Designing a minibinder against a TetR C-terminal domain-containing protein

The target was the tetracycline repressor TetR C-terminal domain-containing protein from Streptosporangiaceae.

Target sequence: MFAQVELPDPGLPWQEQIRSAALSMYRAFRRHPVVPLALVTDRANPTSVQAMSRVDALVGALYAGGFDDEGAWRALGAVNALVYGSLSLSTGGFAGNTQEHAGAAGVEAYITELNPVALPHFSRLLRWTRGGGVDPEADFTQALDTLIRGLEDS

Starting binder sequence: SREWLYVFTIMLEYSATDFENKEALEALRQSISGILARFGPRMKNPFHRQFLEATRAKVKEEIAQ

Backbone model:
Amino acid sequence: MFAQVELPDPGLPWQEQIRSAALSMYRAFRRHPVVPLALVTDRANPTSVQAMSRVDALVGALYAGGFDDEGAWRALGAVNALVYGSLSLSTGGFAGNTQEHAGAAGVEAYITELNPVALPHFSRLLRWTRGGGVDPEADFTQALDTLIRGLEDS
Amino acid sequence: SREWLYVFTIMLEYSATDFENKEALEALRQSISGILARFGPRMKNPFHRQFLEATRAKVKEEIAQ
Repeated sequence: MFAQVELPDPGLPWQEQIRSAALSMYRAFRRHPVVPLALVTDRANPTSVQAMSRVDALVGALYAGGFDDEGAWRALGAVNALVYGSLSLSTGGFAGNTQEHAGAAGVEAYITELNPVALPHFSRLLRWTRGGGVDPEADFTQALDTLIRGLEDS
Repeated sequence: SREWLYVFTIMLEYSATDFENKEALEALRQSISGILARFGPRMKNPFHRQFLEATRAKVKEEIAQ
């Protein structure tokens, strides 16, 4: 039996549809991380037309929101870059930023050796990040809301 | 380049897939394989192809569990 396609409510504003989709993508890859280890050859010959229904609905929402072709293209591109970039910046993300053993130890040693007199602003910011105030999902959500507001003003 | 749109499409399908439903996981695997078969030879950005291949591998792991 083929998988059923669930589509967003087309009556919702484009802002809500984009926000929901972007958050869902971010959370899914945080919950189910992709490890970019080895290339895997797969010789299956599937049909893929059904996968396009969700993205088609999002494009439709952008058109209904008054975006023209170029605007919709740029809006989706910006959302894609934000989700992809945000996941790539987090530890254990899907973009191949696996830091098996040098990442945490090596970076911490480097940061600790920074001269706060020579680099007062960078050192201050890095010290803040160690205090437990960093919340990657909150950072993503705030960036997403900023992006959506910027798209409204365009 | 429209290669990022195929990545976006699969990210969206991934987010909508129930990982406890093996039929849904198989449908996702087939969708990724279809995109790779039809568009993979023309993809010039290695991150896009690697992302799709790695995501398919993850889905195959989940099917096997």

All structures and outcomes here were computed, not measured in an experiment.

1. One would expect the T9I+A16P variant to bind the target far more weakly than the starting design. In the binder's first helix, Thr9 had rested against target Ala51, and Ala16 against target Arg54. The variant could not be placed reliably. Proline lacks the backbone NH that a helix uses for hydrogen bonding, making A16P the likelier culprit.

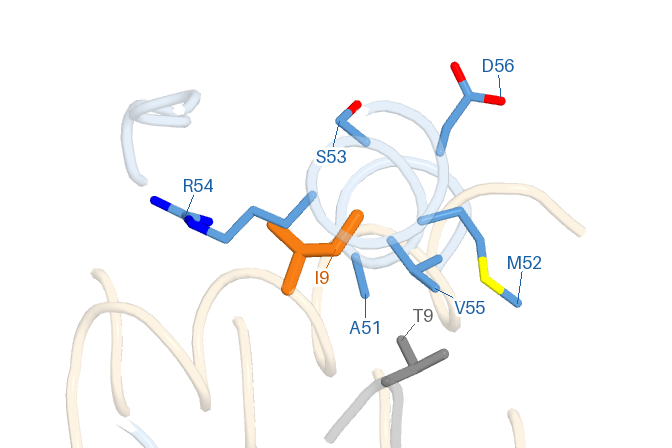
T9I overlaid on the earlier pose, with the old side chain in gray, the new one in orange, and target residues including Ala51, Met52 and Val55 in blue. Each close-up shows one of several predicted models, with close polar atoms joined by dashes; the description keeps to bonds found in a majority of the models.

2. L5P+Y14A+F19L was a large predicted regression from the starting design. Binder Tyr14 had contacted target Ala28, Phe29, His32 and Val34 and hydrogen-bonded to the His32 backbone. Binder Phe19 also met that histidine, while Leu5 only grazed target Val55. No dependable pose emerged, and either the lost aromatic rings or the helical proline could be responsible.

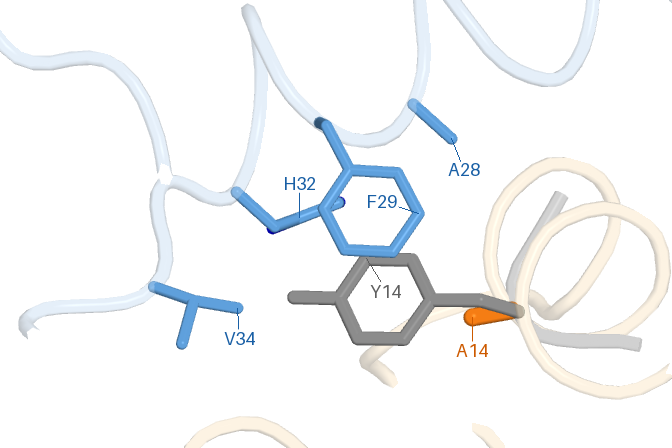
Y14A overlaid on the earlier pose, beside target Ala28, Phe29, His32 and Val34.

3. In the E13M+Q30Y variant, the predicted interaction was weakened. Binder Glu13 had formed a salt bridge with target Arg54, which neutral methionine cannot make, and Gln30 in the second helix had brushed target Thr47. The lost charge pair is a plausible cause, although the new contacts were uncertain.

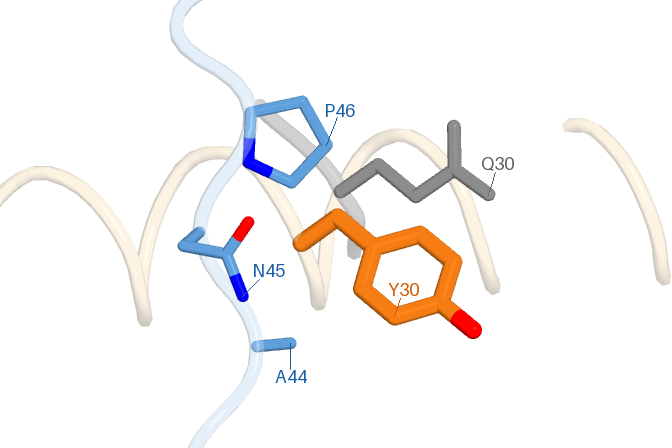
Q30Y near target Ala44, Asn45 and Pro46.

4. The effect of T9I+L12A+K58R on predicted binding was detrimental. Binder Leu12 had nestled among target Ala21, Met25, Arg54, Val55 and Leu58, while Lys58 in the third helix lay against target His32 and Val34. Alanine probably underfilled the leucine's largely hydrophobic site, but there was no trustworthy pose to confirm it.

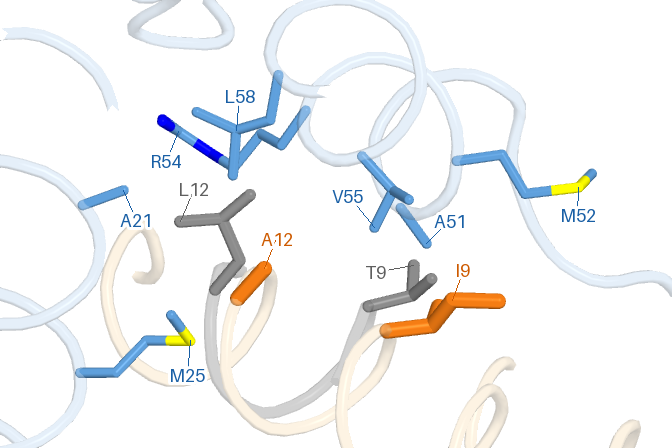
L12A and T9I with target Met25, Ala51, Arg54, Val55 and Leu58.

5. The Y14R+S15T variant would be expected to bind much more weakly than the starting design. Binder position 14 traded its aromatic ring for a flexible, charged chain, and Ser15 gained a methyl group where it had sat against target Ser24 and Met25. Poorer packing or crowding could explain the drop, though the variant's position was unresolved.

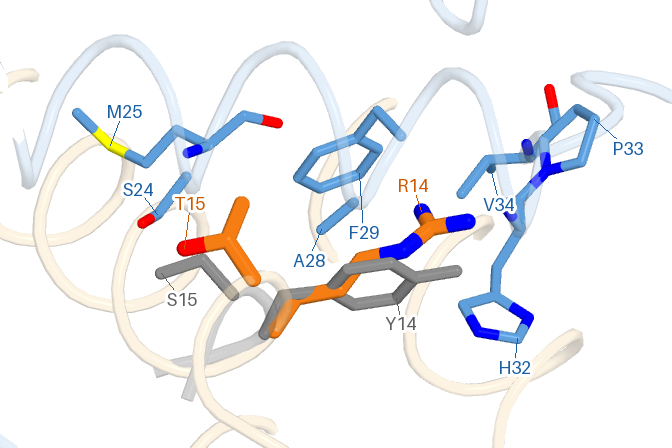
Y14R and S15T overlaid on the earlier pose, near target Ser24, Met25, Phe29 and His32.

6. M11F+E13W+E53F came out as a large computed regression. Binder Met11 had fitted against target Met25, Phe29 and Val83, whereas Glu53 hardly reached target Leu39. No convincing complex was found. A rigid ring may fit poorly where flexible methionine sat, and tryptophan could not keep the salt bridge to target Arg54.

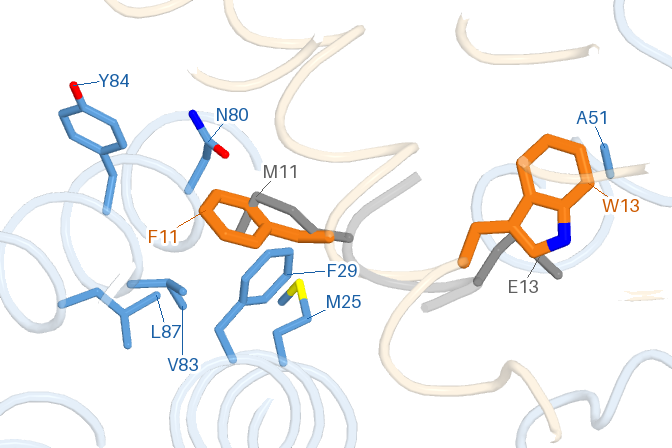
M11F and E13W with target Met25, Phe29, Ala51 and Val83.

7. In the S31T+K60R variant, the modelled interaction was strengthened, making it the best design so far. Binder Thr31 packed against target Ala51, which serine had only skimmed. Binder Arg60 lay against target Val40 and Asp42 without the salt bridge that lysine had made to Asp42. Elsewhere, binder Gln30 and Ser33 gained hydrogen bonds to target Asn45 and Asp42, respectively, while Leu12 lost target Leu58 and Glu13 lost target Ala51. The gains apparently outweighed the losses, and both substitutions were carried forward.

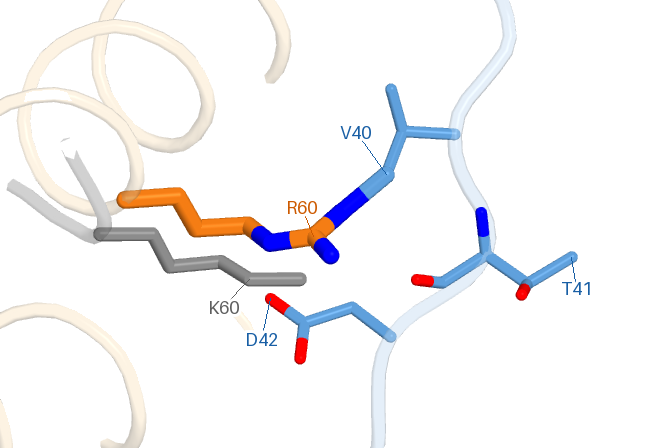
K60R beside target Val40, Thr41 and Asp42.

8. The effect of V7L+R56L+R60I on predicted binding was strongly favorable, and all three were kept in the new best design so far. Binder position 56 exchanged its salt bridge with target Asp42 for packing against target Val40, and Ile60 still touched that aspartate. Binder Leu7, like valine, scarcely met target Asn80. Binder Leu12 regained target Leu58, while Gln30 lost its hydrogen bond. Nonpolar side chains may suit this target loop because they cost less to strip of water than arginines, though no substitution was tested alone.

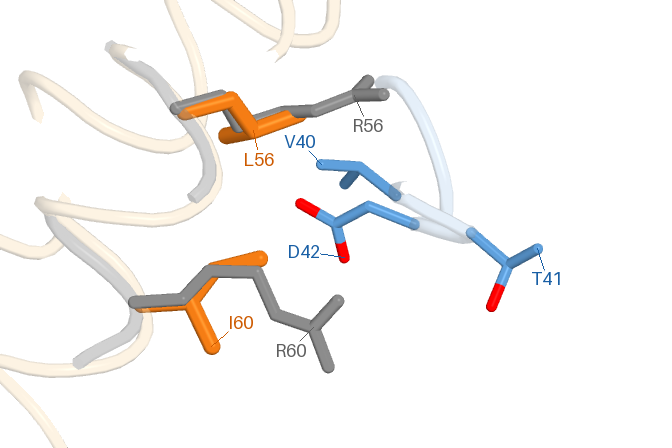
R60I and R56L beside target Val40, Thr41 and Asp42.

9. One would expect L12Y+F19Y to bind far more weakly than the best design so far. Binder Leu12 had been seated among target Met25, Arg54, Val55 and Leu58, with Phe19 against target His32. The variant had no reliable pose. Fitting a bulky, polar-tipped ring into the leucine's site seems more disruptive than adding a hydroxyl at position 19.

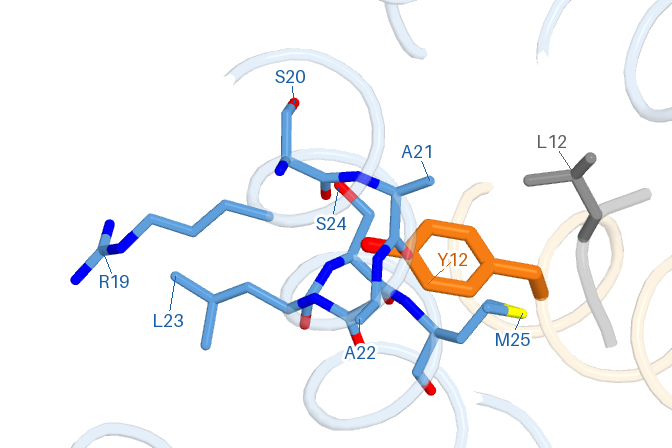
L12Y overlaid on the earlier pose, near target Ala21, Ser24 and Met25.

10. N21S+I60V was a large predicted step back. Asn21, in a binder loop, had made no consistent target contact, and Ile60 had leaned on target Asp42. The variant could not be positioned with confidence, and the old contacts do not explain so large a loss from such modest changes.

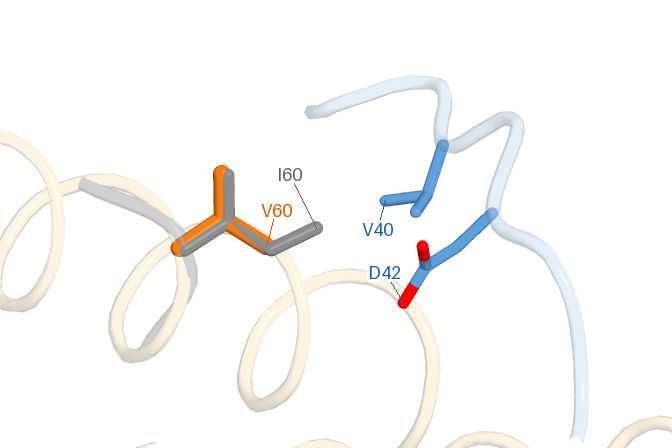
I60V overlaid on the earlier pose, beside target Val40 and Asp42.

11. In the K58S+I60K variant, the computed interaction was greatly weakened. Binder Lys58 had stretched along target His32, Pro33 and Val34, a surface that serine is probably too short to cover. Lysine at binder position 60 had paired with target Asp42 in the starting design, but this combination yielded no credible pose.

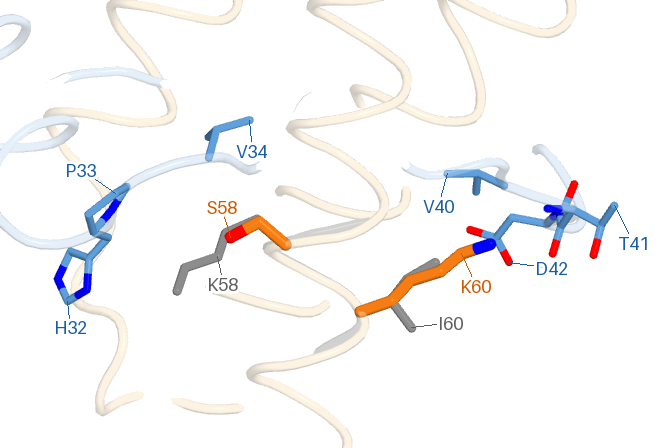
K58S and I60K overlaid on the earlier pose, with target His32, Pro33, Val34 and Asp42.

12. The effect of A24T+Q50V on modelled binding was detrimental. Binder position 24 had no lasting target contact before or after, and position 50 lost only a glancing touch on target Pro36. The contacts explain little, but both new residues are beta-branched and may have destabilized their helices.

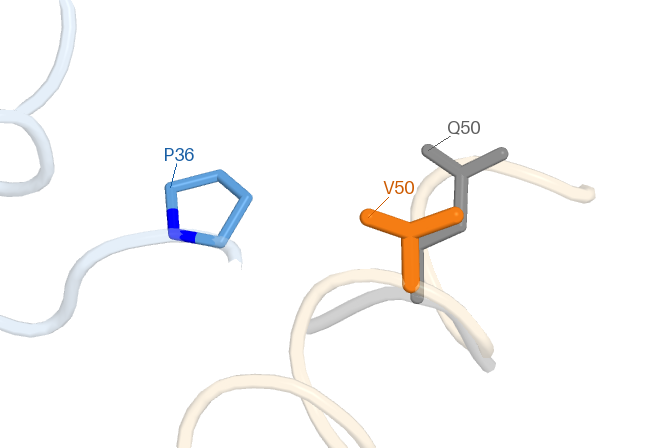
Q50V near target Pro36.

13. The D18E+F51Y+E53S variant would be expected to bind much more weakly than the best design so far. Binder Phe51 had sat among target Phe29, Tyr84 and Phe94, whereas binder Asp18 and Glu53 were peripheral. Burying a hydroxyl in that aromatic cluster could be costly, though the uncertain pose and accompanying substitutions leave this an inference.

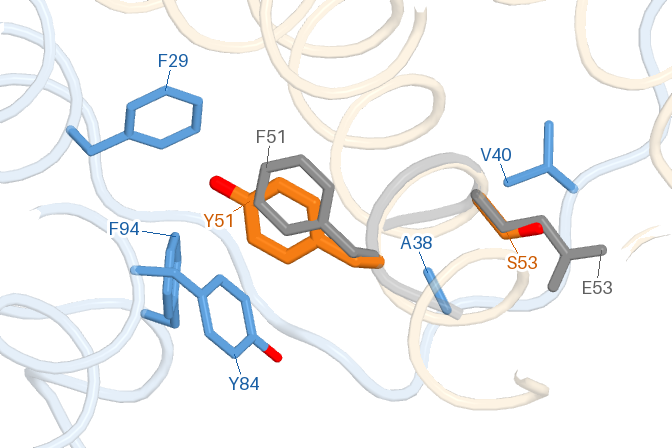
F51Y and E53S overlaid on the earlier pose, with target Phe29, Val40, Tyr84 and Phe94.

14. L12N+F19H+K58N was a large predicted regression. Binder Asn12 still reached target Met25 and Arg54 but lost Val55 and Leu58. Binder Asn58 kept target Val34 but lost His32 and Pro33, while His19 preserved the loop's contact with target His32. Thinner nonpolar packing at positions 12 and 58 is the likely explanation.

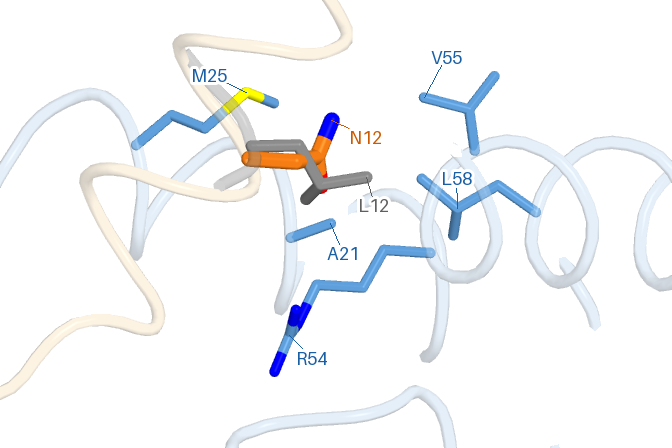
L12N among target Ala21, Met25, Arg54, Val55 and Leu58.

15. In the T9I+I35V+E53R variant, the predicted interaction was strengthened, and all three substitutions joined the best design so far. Binder Thr9 had by then been resting on target Met52, and Ile9 extended that contact to target Val55. Binder positions 35 and 53 lost faint contacts with target Thr47 and Val40, respectively. The added hydrophobic packing plausibly helped, which would implicate T9I's partners in variants 1 and 4, but T9I was never isolated.

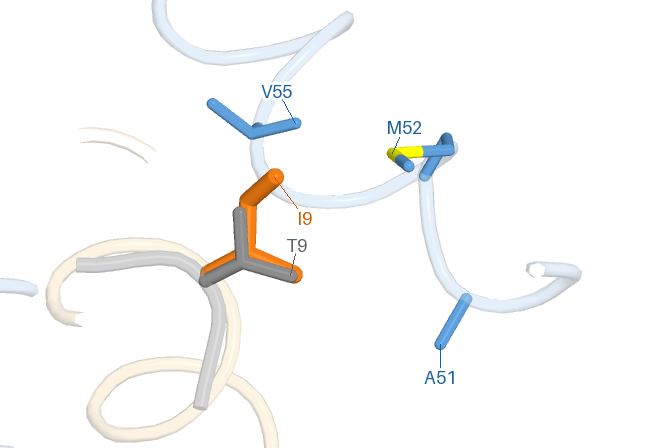
T9I beside target Ala51, Met52 and Val55.

16. The effect of L7V+Q30A+T31D on computed binding was strongly detrimental. Binder position 7 touched target Tyr84 before and after, Ala30 met target Asn45, and Asp31 hydrogen-bonded to target Ser48. However, binder Phe8 lost target Val79, and Glu13 lost its salt bridge to target Arg54. The new contacts apparently did not compensate for disturbing the first helix.

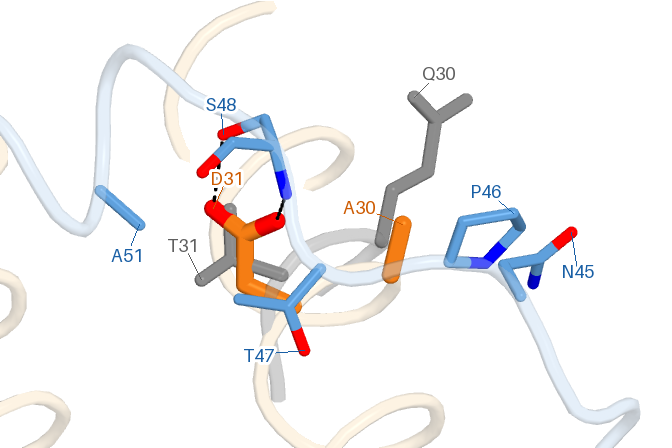
T31D and Q30A near target Asn45, Thr47, Ser48 and Ala51.

The best design overall was variant 15, which carried V7L+T9I+S31T+I35V+E53R+R56L+K60I relative to the start. It had a confidently modelled interface and was predicted to bind far better than the starting design.

Final sequence: SREWLYLFIIMLEYSATDFENKEALEALRQTISGVLARFGPRMKNPFHRQFLRATLAKVIEEIAQ

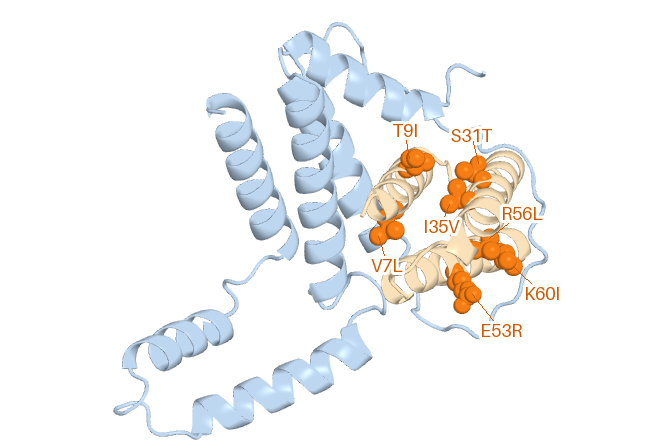
The final complex, with the target in pale blue, the binder in pale orange, and side chains that differ from the start as orange spheres.

The predictions favor a binder whose first helix presents a broad hydrophobic face. Binder Trp4 covered target Trp73 and Leu76, and Phe8 reached target Met25, Val55, Leu58 and Val79, although neither was varied. Alongside them, the preferred residues were leucine at 7, isoleucine at 9, flexible methionine at 11 and leucine at 12. Every variant with a smaller, larger or polar residue at 12 fared worse. The same helix appears to need an acidic residue at 13 for target Arg54, tyrosine at 14 for the target His32 backbone, and a small side chain at 15.

Beyond that helix, the predictions favor phenylalanine at binder positions 19 and 51, a long lysine at 58 along target His32 to Val34, and aliphatic leucine and isoleucine at 56 and 60. Those last two lay beside target Asp42, whose polar partners were binder Arg29 and Ser33.

The predictions argue against prolines in the first helix, added bulk at its snug positions, and peripheral hydrogen bonds gained at the expense of central contacts. Because every variant combined substitutions, these single-position preferences remain inferences.